Substitutions in a minibinder against a Bacteroidota CHRD domain-containing protein

The target, a CHRD domain-containing protein from Bacteroidota, or possibly one domain of it: MLTGANETPATPTTALGTLDVSYTKSSKILSYTINWSGLTGPVTAAHIHGLAPTGYAAGVLQSFSTSAIVKCPTVSNTSCGTYKGTLLVDDVVVKEDNLLNGMYYVNLHTATYPAGEIRAQIRFQ

The starting minibinder, 67 residues long: NNDVYTYKNGIVSGPRRTRRERRESLERSARDLLALVIAAARAGEPPAVVVMHARDITGTRQIIARV

Co-folded model of the target and the binder:
Amino acid sequence: MLTGANETPATPTTALGTLDVSYTKSSKILSYTINWSGLTGPVTAAHIHGLAPTGYAAGVLQSFSTSAIVKCPTVSNTSCGTYKGTLLVDDVVVKEDNLLNGMYYVNLHTATYPAGEIRAQIRFQ
Amino acid sequence: NNDVYTYKNGIVSGPRRTRRERRESLERSARDLLALVIAAARAGEPPAVVVMHARDITGTRQIIARV
């Protein structure tokens, strides 16, 4: 679950999100779906980061196309929405060991929280 | 499917790693984290990665703690 408490630094936001993931070993493709609501404003950036466990920050490994966010029908901006994407596990930049061990995370940035508003580790356990 | 790991709606599915496979995988992750700590130290940055060993990978926490 994406929460402000998971961010680095932690944010007091009441926004929440979900992260559903599927990793296919033979194709080396991670597929993910992120849903969120209640952000303090539109998404200004969204990323996959690594290497960092819970409580630590790491550099950007993938930038999401914010124009590809599907907004909730009840709002006019990306403060509520869905994003679906994929990530190649090439064992160079993104390694299967680190993926399965929870060392990559997803987060959403807003103008109020430019370092990130809500975050979740990509997990399989 | 035997080839696919999933985490959806709080539910984990997929192939299970043996205890040995998991331990060896965690050791490889710990080495990657150690490399980041060393690189940060050489750049004069705080070794923030060192502090995370106790919470994240129980089987590798002693390796990380020695950095």
């Amino acid at each position: 679950m994406l929460t402000g408490a998971n961010e680095t630094p932690a944010t007091p936001t009441t926004a929440l999100g979900t992260l559903d993931v599927s990793y296919t070993k033979s194709s080396k493709i991670l597929s993910y779906t992120i849903n969120w609501s209640g952000l303090t404003g539109p998404v200004t950036a969204a990323h996959i980061h690594g290497l960092a466990p819970t409580g630590y920050a790491a550099g950007v490994l993938q930038s999401f196309s914010t124009s590809a966010i599907v907004k909730c029908p009840t709002v006019s901006n990306t403060s509520c929405g869905t994003y679906k994407g994929t990530l190649l596990v090439d064992d160079v930049v993104v390694k299967e060991d680190n993926l399965l061990n929870g060392m990559y995370y997803v987060n959403l940035h807003t103008a109020t929280y430019p370092a990130g508003e809500i975050r979740a580790q990509i997990r399989f356990q | 499917n035997n080839d696919v790991y999933t985490y959806k709606n709080g539910i984990v599915s997929g192939p299970r790693r043996t205890r040995r496979e998991r331990r060896e995988s965690l050791e490889r992750s710990a080495r990657d984290l150690l490399a980041l700590v060393i690189a940060a130290a050489r750049a004069g940055e705080p070794p923030a990665v060192v502090v995370m060993h106790a919470r994240d990978i129980t089987g590798t926490r002693q390796i990380i703690a020695r950095v």

The binder's first strand pairs with the target's backbone at Val21 and Tyr23. Its first helix lies against the target's polar Lys95, Asp97, Asn98 and Asn101, and its second helix reaches a target loop at Tyr56. All structures and changes in binding described here come from prediction, and none from measurement. Each step makes substitutions in the parent, the best binder so far.

1. What does D32Y + L36I do in the first helix? Result: Computed binding goes down sharply. In the parent, binder Asp32 forms a salt bridge with target Lys95 and a hydrogen bond with target Asn98, while binder Leu36 rests on target Leu51. The variant cannot be placed reliably, so blaming the lost carboxylate is only an inference.

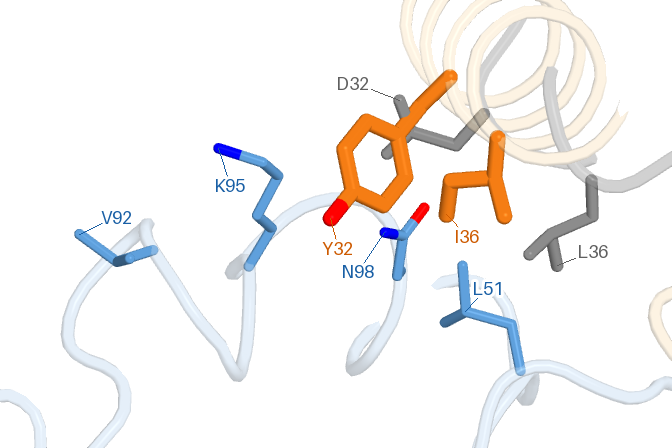
D32Y + L36I near target Leu51, Lys95 and Asn98, with old side chains gray, new ones orange and target residues blue. Each close-up shows one of several predicted models, with close polar atoms joined by dashes; the text follows the consensus of the predictions, so the two can differ.

2. How does D3L + A48Q fare, in the opening loop and second helix? Result: It is a poorer predicted binder. Binder Leu3 keeps the backbone bond to target Lys25 but loses aspartate's hydrogen bonds to target Ser26. Binder Gln48 only grazes target Tyr56, where alanine sits snugly. Either loss could matter.

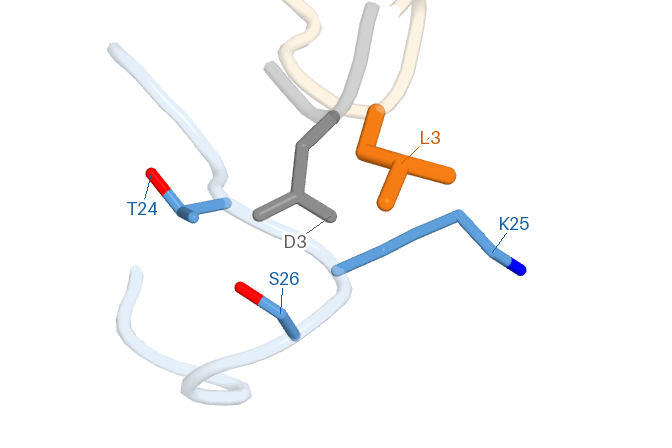
D3L beside target Thr24, Lys25 and Ser26.

3. What about V12Q + D32W, in the second strand and first helix? Result: Predicted affinity decreases greatly. The parent's Val12 lies against target Phe124 and Gln125. Glutamine makes that position polar, while tryptophan removes the charge facing target Lys95. No dependable structure emerges to show which is more disruptive.

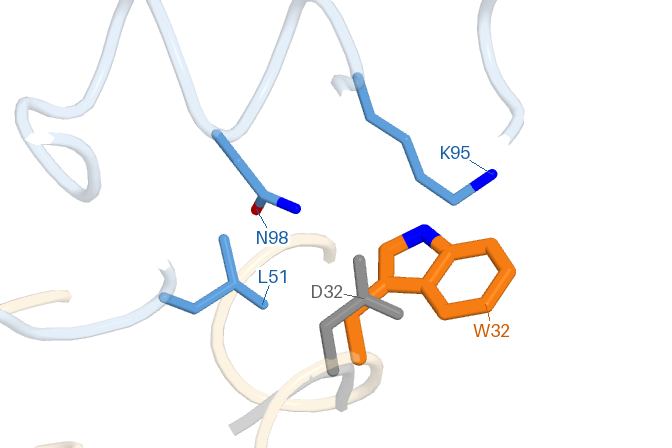
D32W near target Leu51, Lys95 and Asn98.

4. What follows from L26Q + S29L in the first helix? Result: The design ranks far lower. The parent's Leu26 touches target Asn101, and its Ser29 hydrogen-bonds to target Asn98 and Asn101. A leucine side chain cannot make those bonds and may crowd the spot, though the variant's placement is too uncertain to tell.

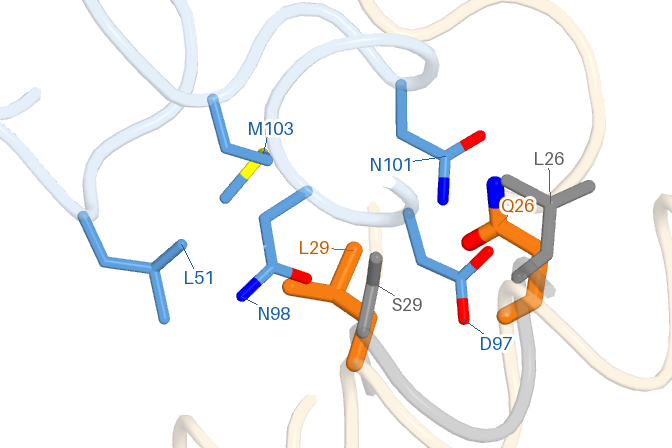
L26Q + S29L near target Asn98, Asn101 and Met103.

5. Where does Y7L + Q62R lead, in the first strand and second helix? Result: This is a better predicted binder and becomes the parent. Binder Leu7 retains the backbone bond to target Val21 and the contact with target Arg123, and adds nonpolar packing against that valine. Neither residue at binder position 62 holds a steady target contact here. The new packing may help, but the substitutions are not tested separately.

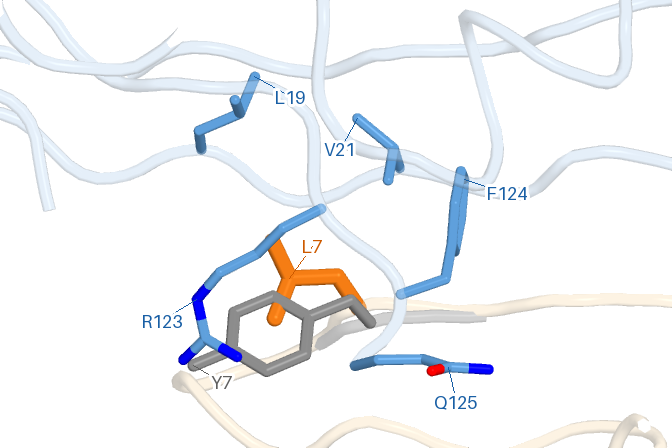
Y7L among target Val21, Arg123 and Phe124.

6. What happens with A39R + D56A, one in each helix? Result: The modelled interaction gets much stronger, and both are carried forward. Binder Ala56 settles against target Ala52, whereas aspartate has no lasting contact. Binder position 39 stays off the target. Elsewhere, binder Val12 gains target Arg123, and binder Arg17 adds hydrogen bonds to the target's Gln125 and Leu100 backbone. A methyl group plausibly suits the largely nonpolar target loop better than a charge, although A39R may contribute indirectly.

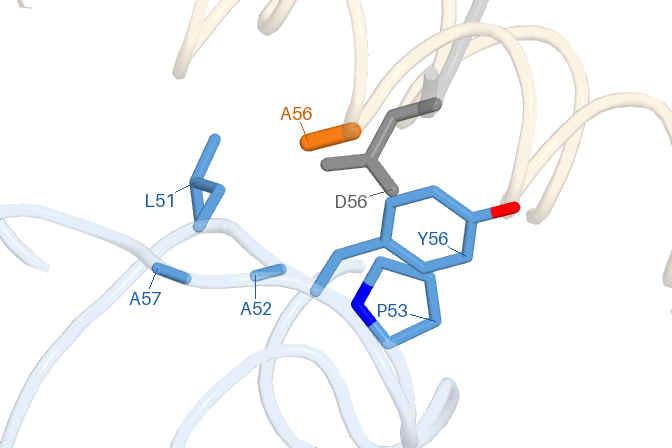
D56A near target Ala52, Pro53 and Tyr56, with the old binder laid onto the new pose.

7. How does L7Y + L36P compare, in the first strand and first helix? Result: Computed binding goes down steeply. Binder Tyr7 keeps its backbone bond but gives up packing against target Val21, and binder Tyr5, Val12 and Arg17 also lose contacts. Binder position 36 has no steady partner before or after, but proline lacks a backbone NH and may distort the helix.

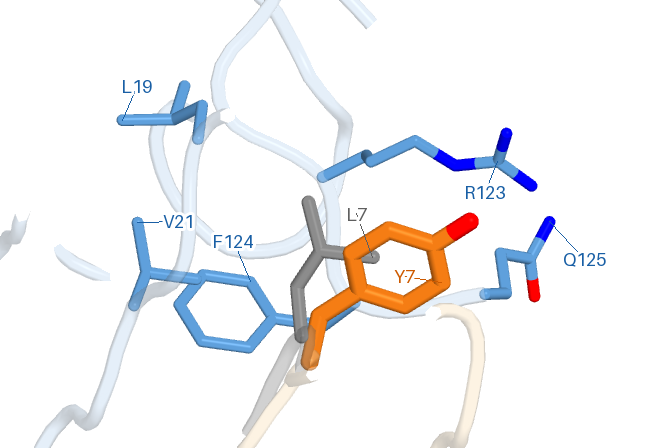
L7Y beside target Val21 and Arg123.

8. What comes of K8M + N9S, where the first strand ends? Result: Predicted affinity is essentially unchanged, and the parent stays. Binder Met8 lies against target Asp20 as lysine does, and binder Ser9 preserves the backbone hydrogen bond to it. Neither contact seems to need the original side chain.

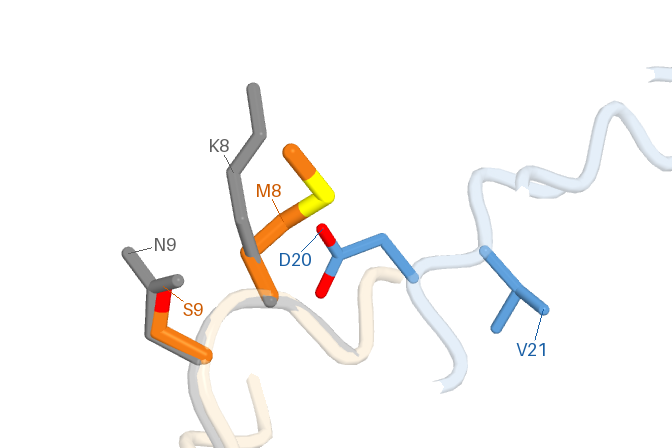
K8M + N9S beside target Asp20 and Val21.

9. And S25Y + G59K, one in each helix? Result: It is a much poorer predicted binder. Binder Tyr25 trades serine's side-chain hydrogen bonds to target Asp97 and Asn101 for packing against target Asp97 and Leu100. Binder Lys59 engages the target's Pro53, Tyr56 and Thr54 backbone, while binder Ala56 shifts off target Ala52 and binder Met52 loses target Ala58. The added contacts apparently do not repay those displaced.

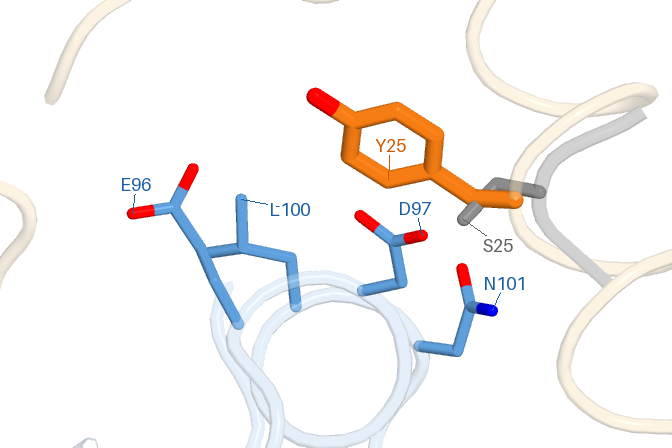
S25Y near target Asp97, Leu100 and Asn101.

10. What does the first helix make of S29N + D32F? Result: The modelled interaction gets weaker. Binder Asn29 still hydrogen-bonds to target Asn98 and Asn101. Binder Phe32 touches target Leu51 and Lys95 but forfeits aspartate's salt bridge and hydrogen bond, which makes it the likelier cause.

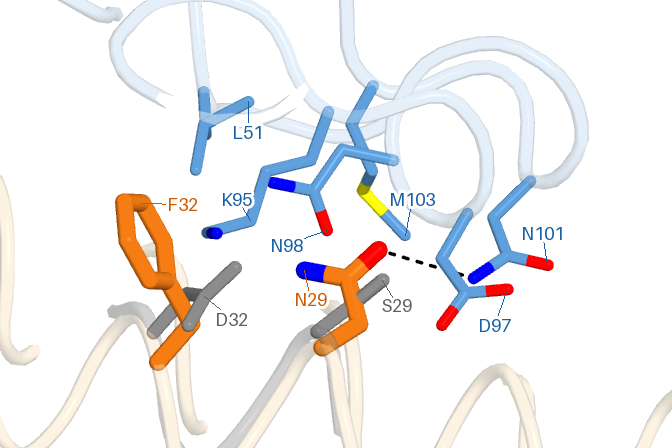
S29N + D32F facing target Leu51, Lys95, Asn98 and Asn101.

11. How does A56T + R62M do in the second helix? Result: Predicted affinity decreases sharply. The larger, branched binder Thr56 meets target Pro53 instead of Ala52. In the current parent, binder Arg62 hydrogen-bonds to target Tyr56, and methionine loses that link. Both substitutions alter the hold on one loop, so their effects cannot be separated.

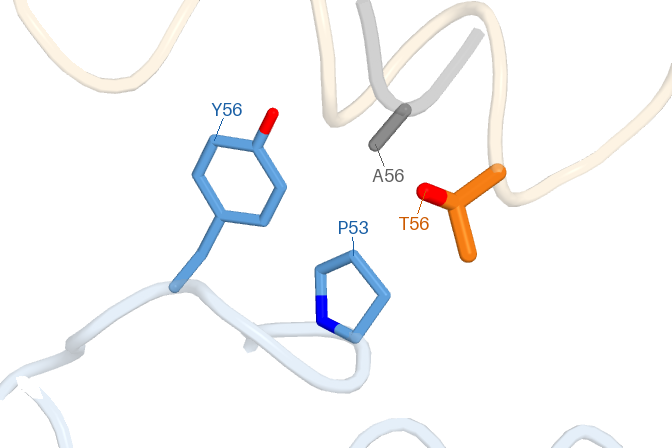
A56T near target Pro53 and Tyr56, with the old binder laid onto the new pose.

12. What if L7Y + T58I changes the first strand and second helix? Result: The design ranks about level with the parent, which is kept. Binder Tyr7 again loses packing against target Val21, and binder position 58 only brushes target Tyr56 either way. This points to proline as the main trouble in step 7, and cautions against crediting leucine alone in step 5.

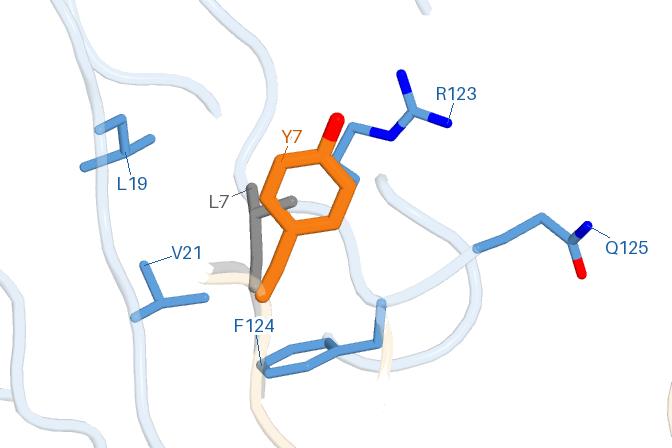
L7Y among target Leu19, Val21 and Arg123.

13. What is the effect of K8R + R22S, in the first strand and first helix? Result: Computed binding holds about steady, and neither is adopted. Binder Arg8 makes only glancing contact with target Asp20, and binder Ser22 loses arginine's faint touch on target Asn101 and Gln125. Both positions appear peripheral.

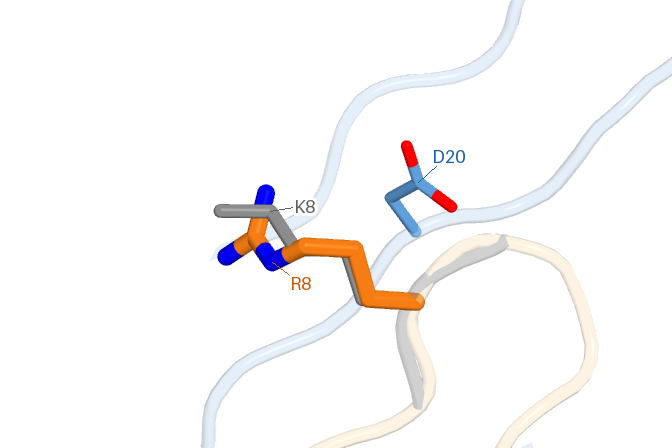
K8R beside target Asp20.

14. How does Y5E + M52G fare, in the first strand and second helix? Result: The modelled interaction gets far weaker. The parent's Tyr5 nestles among target Tyr23, Lys25, Leu100 and Phe124. Glutamate loses that packing and the backbone pairing, and nearby binder Asp3 loses its hydrogen bonds. Binder Gly52 gives up methionine's contacts with target Ala57 and Ala58. Losing nonpolar surface in either place could be costly.

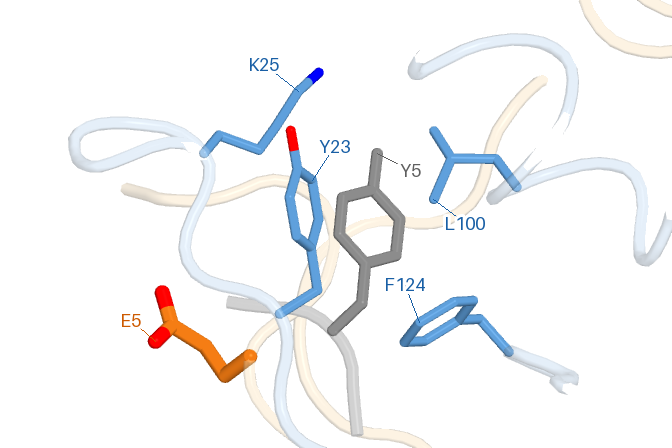
Y5E among target Tyr23, Lys25, Leu100 and Phe124.

15. What about Y5W + G10A, in the first strand and the following loop? Result: Predicted affinity stays about the same, so the parent remains. Binder Trp5 keeps tyrosine's contacts and also reaches target Glu96 and Leu99, while binder position 10 still just skims target Arg123. The site seems to accept a larger aromatic ring without an evident reward.

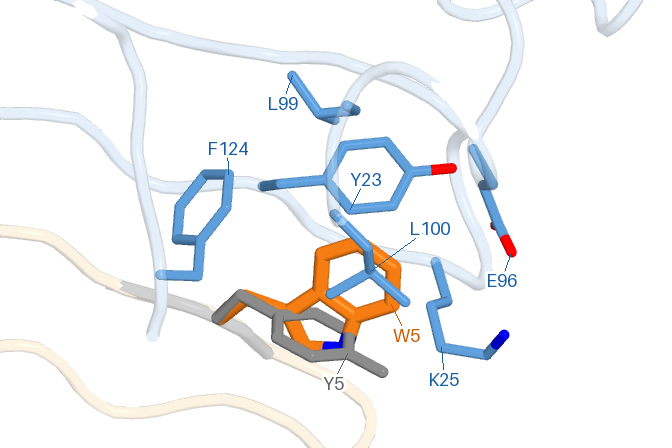
Y5W among target Tyr23, Glu96, Leu99, Leu100 and Phe124.

16. Where does R22K + R28H leave the first helix? Result: It is a comparable predicted binder and does not replace the parent. Binder His28 lies against target Asp97 without arginine's salt bridge, and binder Lys22 scarcely reaches target Gln125. This particular salt bridge appears dispensable.

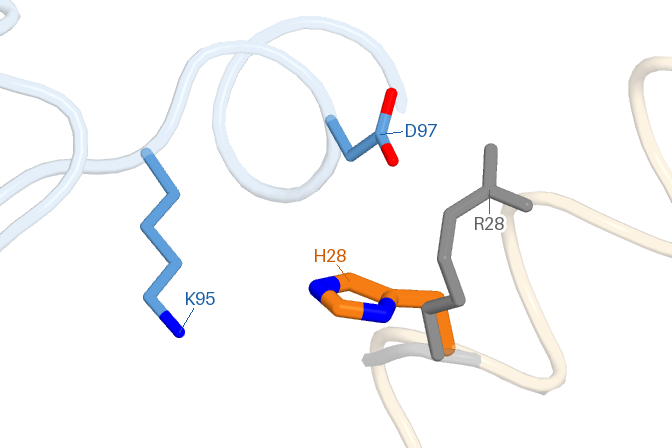
R28H near target Lys95 and Asp97.

17. What does L7N + L26V bring to the first strand and first helix? Result: Computed binding goes down a long way. Binder Asn7 keeps the strand pairing but exchanges packing against target Val21 and Arg123 for a hydrogen bond to the latter's backbone. Binder Val26 still touches target Asn101, while binder Val12, Arg17 and Ile63 lose contacts. A small polar residue probably fits position 7 poorly, though valine may also destabilize the helix.

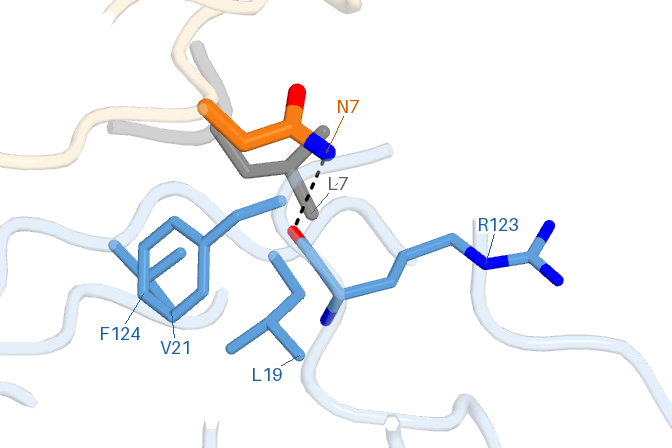
L7N among target Val21, Arg123 and Phe124.

The best design is the one from step 6, a far better predicted binder than the start, carrying Y7L + A39R + D56A + Q62R: NNDVYTLKNGIVSGPRRTRRERRESLERSARDLLALVIRAARAGEPPAVVVMHARAITGTRRIIARV

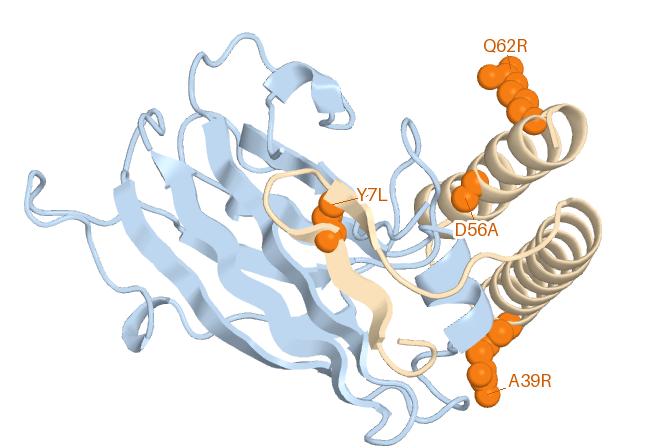
The final complex, with the target pale blue, the binder pale orange and side chains that differ from the start as orange spheres.

What, then, does this target want? Since substitutions come in pairs, each preference is an inference. Along the binder's strands, the predictions favor intact backbone pairing, an aromatic ring at position 5, and leucine or tyrosine at 7, with Asp3, Val12 and Arg17 supplying nearby contacts. In the first helix, they favor small hydrogen-bonding residues at 25 and 29, and aspartate at 32 facing target Lys95 and Asn98. In the second, they favor Ala56, Met52 and Arg62 against the target loop from Ala52 to Ala58. Binder positions 8, 9, 22 and 28 tolerate the changes tried. The predictions argue against aromatic bulk at 25 or 32, leucine at 29, an acid at 5, asparagine at 7, and proline within the first helix.